Notes on a nanobody against Mediator subunit 31

The target is Mediator of RNA polymerase II transcription subunit 31, from Fungi.

Target sequence: MHTEGESVATPATQTGAGEDPSRERFELELEFVQSLANPFYLHYLAQQDYFDDPCFVAYLEYLAYWRKPEYAKFVVYPHCLHYLGLLQHAEFRQSMRLLDTARALHGTQYKHWRFWREGA

Starting nanobody, numbered sequentially along the chain: DVQLQESGGGLVQAGGSLRLSCAASGSISRMLSVGWWRQAPGKEREFVARILLGGLTRLADSVKGRFTISIDSAENTLALQMNRLKPEDTAVYYCFADRFGQYWGQGTQVTVSS

Co-folded model of the target and the binder:
Amino acid sequence: MHTEGESVATPATQTGAGEDPSRERFELELEFVQSLANPFYLHYLAQQDYFDDPCFVAYLEYLAYWRKPEYAKFVVYPHCLHYLGLLQHAEFRQSMRLLDTARALHGTQYKHWRFWREGA
Amino acid sequence: DVQLQESGGGLVQAGGSLRLSCAASGSISRMLSVGWWRQAPGKEREFVARILLGGLTRLADSVKGRFTISIDSAENTLALQMNRLKPEDTAVYYCFADRFGQYWGQGTQVTVSS
Repeated sequence: MHTEGESVATPATQTGAGEDPSRERFELELEFVQSLANPFYLHYLAQQDYFDDPCFVAYLEYLAYWRKPEYAKFVVYPHCLHYLGLLQHAEFRQSMRLLDTARALHGTQYKHWRFWREGA
Repeated sequence: DVQLQESGGGLVQAGGSLRLSCAASGSISRMLSVGWWRQAPGKEREFVARILLGGLTRLADSVKGRFTISIDSAENTLALQMNRLKPEDTAVYYCFADRFGQYWGQGTQVTVSS
């Protein structure tokens, strides 16, 4: 669920310092979302226990809005949107603790993980 | 909530150096992103530098080779070392942190006189 009063929908600043341009939030979120295209970075996040943090998982769900056409057009590495979808599943998040998962993602077209999620 | 406090701004002659610090109420090394933006009077705020979770660093082209961004884990501070300052670096510098949302400090003034 999107939090009301945040940077996209609210012009008023949360800090009182007068900084709240949607461009800064847009650029920061775009950069982070695109980092999710790198399977070795996903592996790092898993090893640092970020996928065990329910607030981080909720943040990944919030970022799913980048899959809408009006935002997806700015994404240079579209694999990040596919991985963002997979990251909504606990089994995929847990599998990223294995380096071999990251290697398989890098070398294969995600076929193994789609199959595993859907019924493996 | 993350609370951020900048320090280290001031007046400096062109060619000089300043070091900005940003203290946070949470662990800076565990933020998704931490960094600096700046805003000169009458201009849009612009990106300066950031460190992504995992240590990946990016600096704006206008400051590459002159500015360095770092985290001091022992002090739990984010630092911006600014060398060879130019009058066009004059701005209010804002620390930011991204942890399930973006948080901004109140800013610190940097003024570079020619």

Nothing here was measured in the laboratory: the structures and the binding outcomes alike are computational predictions.

Round 1 combined S29Q and L53I, in the binder's CDR1 and CDR2, with D98S in CDR3. The complex between the target and the S29Q+L53I+D98S variant was predicted to bind less tightly than the current lead, which here was the starting design. L53 had packed on the target's L45 and Y50, and its backbone had bonded to Y41; S29 and D98 had made only slight contact, with Y50 and Y59. The variant's modelled placement was too uncertain to read new contacts from, so the contacts don't explain the loss. The starting design stayed in the lead.

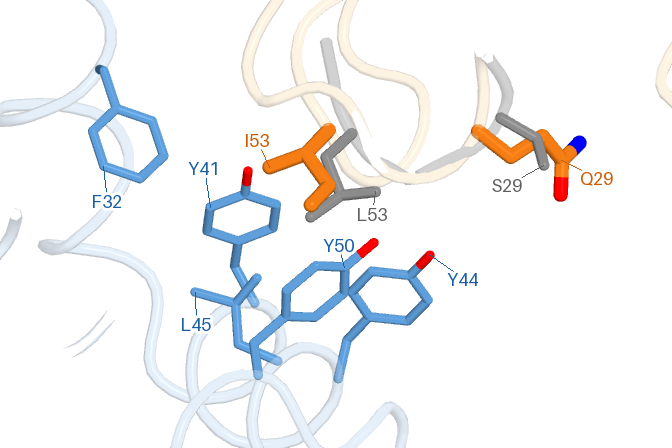
Close-up of L53I and S29Q, with the old side chains in gray, the new ones in orange and the target's F32, Y41, Y44, L45 and Y50 in blue. Here and below, any dashes link polar atoms that lie close in one sampled model; the discussion ignores those that don't recur across predictions.

Round 2 made one change, Q102L, late in CDR3. The Q102L variant's predicted grip on the target was tighter than before. Q102 had lain against the target's R25 and L28, and L102 met the same two residues in a slightly shifted pose. A likely reason is that greasy leucine suits L28 better than polar glutamine does. Q102L was carried forward.

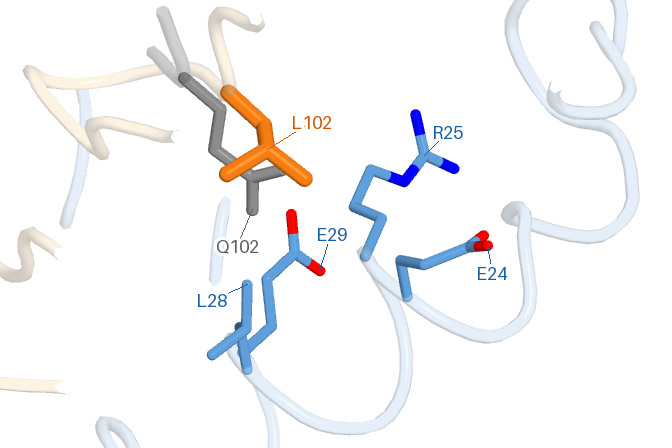
Close-up of Q102L with the target's E24, R25, L28 and E29.

Round 3 changed F100W, in the middle of CDR3. With F100W in place, the binder was predicted to match the current lead, within the doubt of the model. F100 had packed on the target's C55, F56 and Y59; W100 kept all three and added Y50, while the binder's L32 lost its contact with F56. The gain and the loss may roughly have cancelled. The lead kept F100.

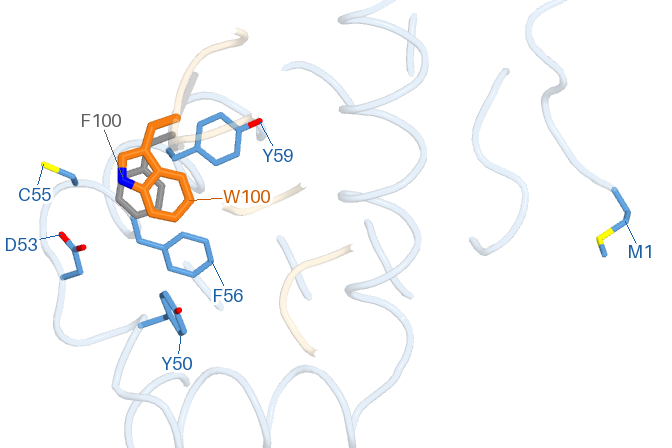
Close-up of F100W with the target's M1, Y50, D53, C55, F56 and Y59.

Round 4 joined R30M in CDR1, L53Y in CDR2 and F96W in CDR3. Status of R30M+L53Y+F96W: predicted affinity much diminished versus the current lead. In the lead, R30 packed on the target's Y50, as did L53, whose backbone also bonded to Y41, and F96 sat against L28. No trustworthy pose emerged for the variant, so which change did the harm is unknown. All three were dropped.

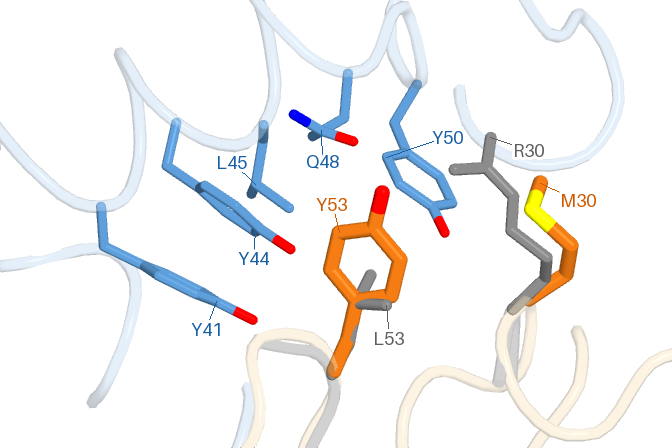
Close-up of L53Y and R30M, the variant laid onto the earlier design's pose, with the target's Y41, Y44, L45, Q48 and Y50.

Round 5 brought together R30L and L32I in CDR1, L52T in CDR2 and L102F in CDR3. The complex between the target and the R30L+L32I+L52T+L102F variant was predicted to bind far less tightly than the current lead. L32 had packed on the target's F32, F56 and Y59, L102 on R25 and L28, and R30 on Y50, with L52 only grazing F32, S35 and Y41. The new contacts could not be modelled reliably. Threonine, smaller and more polar than leucine, may have suited this greasy area poorly, but the four changes cannot be separated. The lead was unchanged.

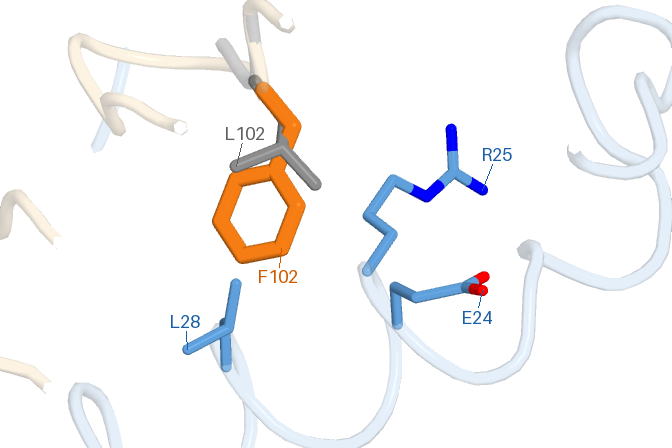
Close-up of L102F, the variant laid onto the earlier design's pose, with the target's E24, R25 and L28.

Round 6 changed Y103I, near the end of CDR3. The Y103I variant's predicted grip on the target was about the same, no clearer than that in either direction. Neither Y103 nor I103 held a steady contact with the target, which probably explains why so little changed; elsewhere, the binder's L53 regained the target's L45. The lead kept Y103.

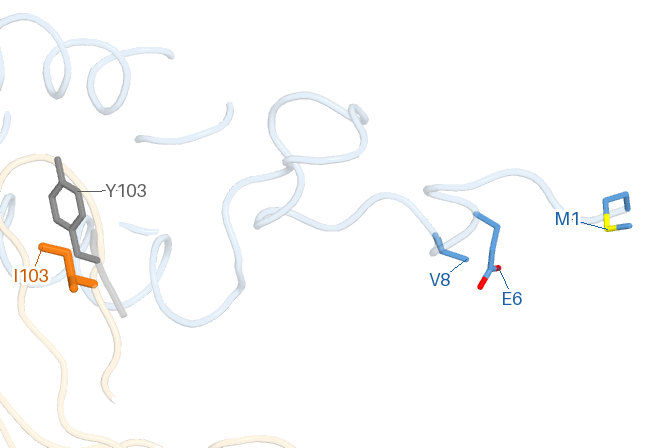
Close-up of Y103I with the target's M1, E6 and V8.

Round 7 changed L32F, in CDR1. With L32F in place, the binder was predicted to outbind the current lead. L32 had packed on the target's F32, F56 and Y59; the new phenylalanine packed on C55, F56 and Y59, and the binder's F100 picked up A58 as the pose shifted. A broader aromatic side chain probably suits the aromatic pair F56 and Y59. L32F was carried forward.

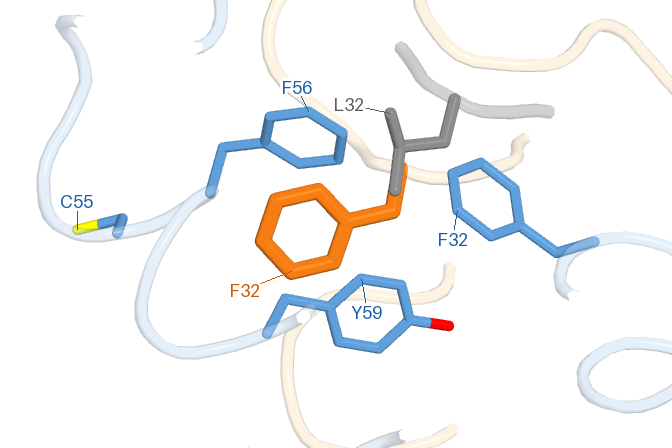
Close-up of L32F with the target's F32, C55, F56 and Y59.

Round 8 put four changes into CDR3: F96V, F100V, G101R and Y103W. Status of F96V+F100V+G101R+Y103W: predicted affinity much diminished versus the current lead. F96 had packed on the target's L28, and F100 on C55, A58 and Y59, while G101 and Y103 had no steady contact. The variant's pose was unreliable. Valine is smaller than phenylalanine and not aromatic, so lost packing is a plausible cause, though not an isolated one. The lead stood.

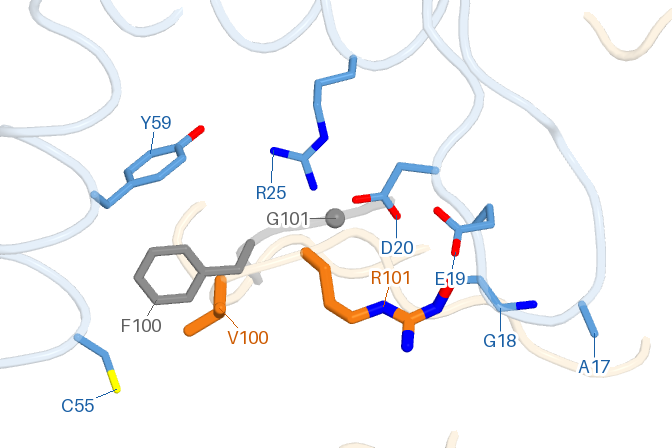
Close-up of F100V and G101R with the target's A17, G18, E19, D20, R25, C55 and Y59.

Round 9 changed G55E, in CDR2. The complex between the target and the G55E variant was predicted to bind more tightly than the current lead. G55 had touched nothing steadily; E55 came lightly against the target's Y41 and Y44. The pose shifted too: L53 gained packing on the target's F32 and Y41 but lost its backbone bond to Y41, and R99 reached C55. Glutamate may help simply by having a side chain long enough to reach the tyrosines. G55E was carried forward.

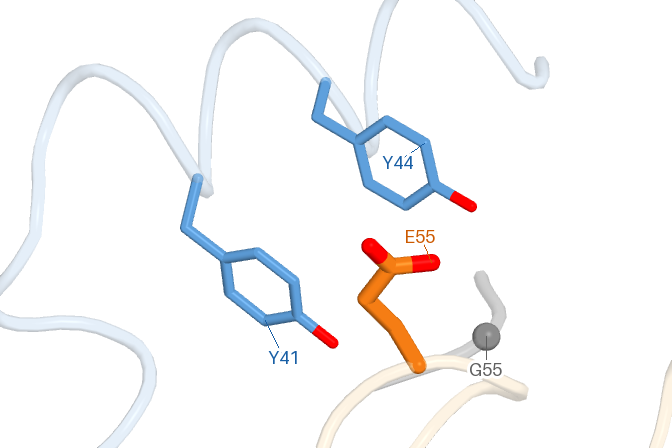
Close-up of G55E with the target's Y41 and Y44.

Round 10 combined F32Y and S33I in CDR1, L53Q in CDR2 and F100I in CDR3. The F32Y+S33I+L53Q+F100I variant's predicted grip on the target was far looser than before. The binder's F32 had packed on C55, F56 and Y59, F100 on C55, A58, Y59 and Y62, and L53 on the target's F32, Y41, L45, Y50 and F56; S33 had only brushed L28. No dependable new contacts were modelled. Polar glutamine in L53's largely greasy surroundings is one possible cause among four changes. None was kept.

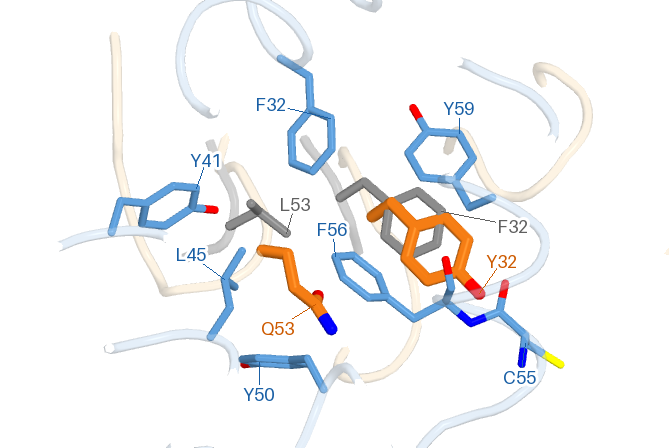
Close-up of L53Q and F32Y with the target's F32, Y41, L45, Y50, C55, F56 and Y59.

Round 11 combined L53W and G54R in CDR2 with D98L in CDR3. With L53W+G54R+D98L in place, the binder was predicted to outbind the current lead by a large margin. W53 packed on the target's F32, S35, Y41, Y44 and L45 and hydrogen-bonded to S35. R54 came near Y44, where glycine had reached nothing, and L98 gave up D98's hydrogen bond to Y59 for packing on the target's F32. The binder's own F32 moved from C55 and Y59 towards L45 and Y50. Tryptophan's large surface probably contributed, but the credit cannot be divided. All three were carried forward.

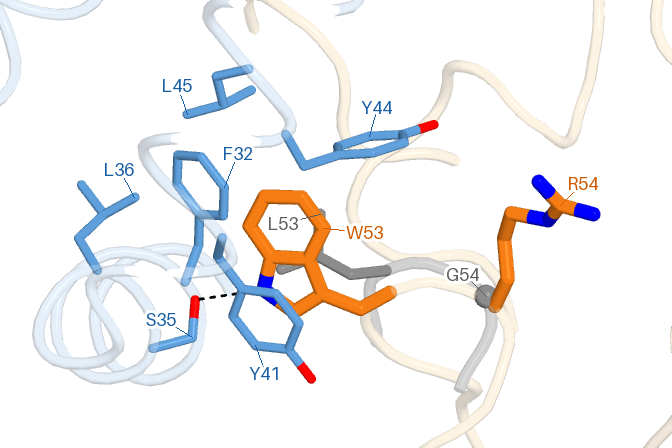
Close-up of L53W and G54R, the old binder laid onto the new pose, with the target's F32, S35, L36, Y41, Y44 and L45.

Round 12 joined S33I in CDR1, L52M and L56F in CDR2 and G101N in CDR3. Status of S33I+L52M+L56F+G101N: predicted affinity improved over the current lead. I33 packed on the target's L28 and F32, M52 on F32, and F56 on Y41 and Y44; their predecessors had made only light contacts. N101 merely grazed R25. R30 lost its contacts with Y50, while the binder's F32 returned to C55 and Y59. More greasy surface against greasy and aromatic residues is a likely reason, shared among the changes. All four were carried forward.

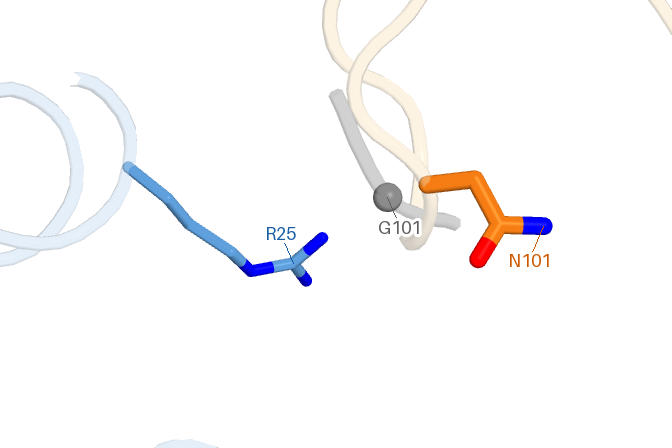
Close-up of G101N, the old binder laid onto the new pose, with the target's R25.

Round 13 changed three CDR2 residues: R50H, W53F and R54L. The complex between the target and the R50H+W53F+R54L variant was predicted to bind far less tightly than the current lead. R50 had formed a salt bridge with E31, R54 had hydrogen-bonded to Q48 and Y50, and W53 had packed broadly from the target's F32 to Y50. In a different pose, H50 only neared D53, F53 packed on L28, E29, F32 and Y59, and L54 packed on E24 and L28. Losing the charged and polar partners probably hurt, though no single change can be blamed. The lead kept all three originals.

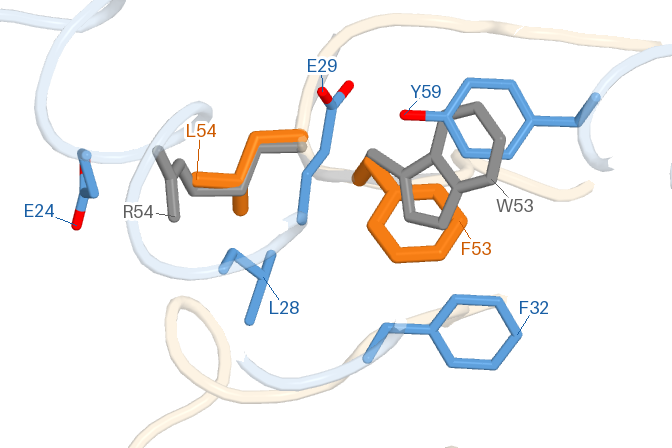
Close-up of W53F and R54L, the old binder laid onto the new pose, with the target's E24, L28, E29, F32 and Y59.

Round 14 changed R99Y alone, in CDR3. The R99Y variant's predicted grip on the target was far looser than before. R99 had formed a salt bridge with D53 and packed on C55; Y99 held no steady contact. Tyrosine carries no positive charge to pair with D53, the likeliest reason for the drop. The lead kept R99.

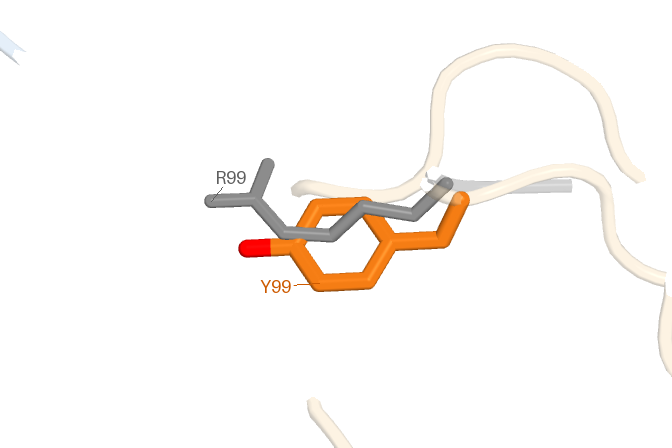
Close-up of R99Y, the old binder laid onto the new pose, with no target residue close enough to be drawn.

Round 15 combined R58D in CDR2 with F100L and N101H in CDR3. With R58D+F100L+N101H in place, the binder was predicted to underperform the current lead by a wide margin. R58 had paired with the target's E31, F100 had packed on C55, A58, Y59 and Y62, and N101 had barely met R25. The variant's pose could not be trusted. Aspartate would set a negative charge where R58 had faced negative E31, a probable but unisolated fault. The lead held.

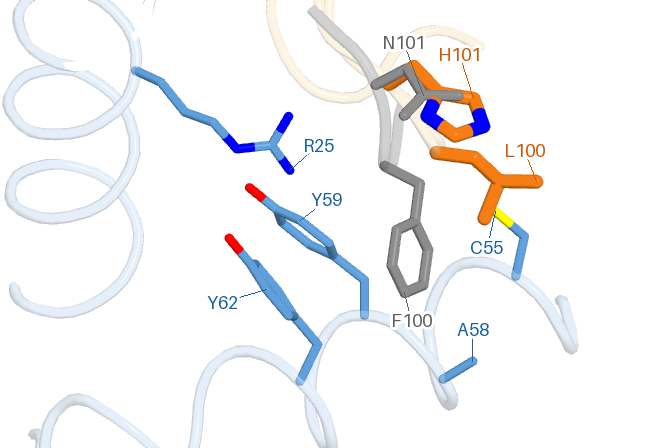
Close-up of F100L and N101H, the variant laid onto the earlier design's pose, with the target's R25, C55, A58, Y59 and Y62.

Round 16 combined R58K in CDR2 with F96I and L98R in CDR3. Status of R58K+F96I+L98R: predicted affinity much diminished versus the current lead. R58 had paired with E31, F96 had packed on L28, and L98 on L28 and Y59; the replacements had no reliable placement. Lysine keeps the positive charge, so a charged arginine in place of greasy L98 is a more obvious suspect, though still unproven. The three were dropped.

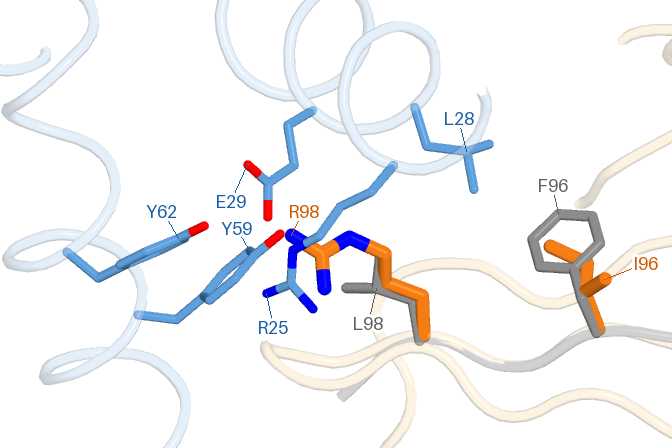
Close-up of L98R and F96I, the variant laid onto the earlier design's pose, with the target's R25, L28, E29, Y59 and Y62.

The overall best was therefore the lead from round 12, predicted to bind far more tightly than the start. It carries L32F, S33I, L52M, L53W, G54R, G55E, L56F, D98L, G101N and Q102L.

Final sequence: DVQLQESGGGLVQAGGSLRLSCAASGSISRMFIVGWWRQAPGKEREFVARIMWREFTRLADSVKGRFTISIDSAENTLALQMNRLKPEDTAVYYCFALRFNLYWGQGTQVTVSS

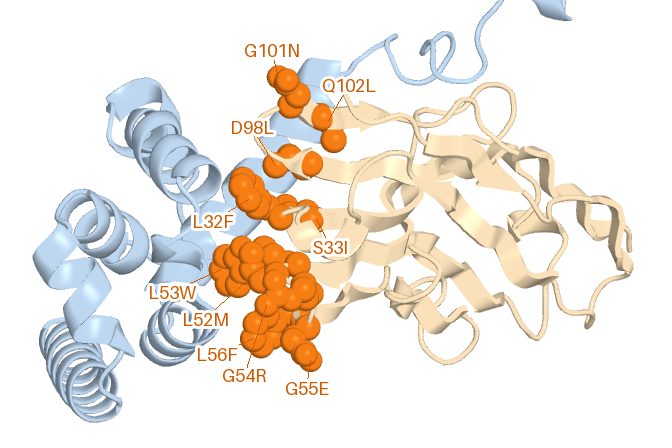
The whole final complex, with the target in pale blue, the binder in pale orange and the side chains that differ from the start as orange spheres.

For this target, the predictions favor a binder with a greasy, aromatic-rich centre and arginines placed to meet acidic residues. At position 32, phenylalanine alone improved on leucine, facing C55, F56 and Y59. Position 100 also wants a large aromatic: tryptophan matched phenylalanine, while valine, isoleucine and leucine appeared only in losing combinations. Phenylalanine at 96, against L28, is best left alone, since every set that replaced it lost badly. Tryptophan at 53 looks favorable across the target's F32 to Y50 stretch, and leucine at 102 suits L28. Isoleucine at 33, methionine at 52, phenylalanine at 56 and leucine at 98 fit the same greasy pattern, but their separate worth is untested.

Among the charged positions, R99 opposite D53 has the clearest support, because changing it alone was costly. R50 and R58, both facing E31, and R54, near Q48 and Y50, also look worth keeping, with more doubt because their replacements came in groups. Glutamate at 55, near Y41 and Y44, helped by itself. What the predictions advise against is removing the arginine at 99, and, more tentatively, trimming the aromatics at 96 and 100, putting a negative charge opposite E31, or placing polar or charged side chains at 53 and 98, where the surroundings are mostly greasy.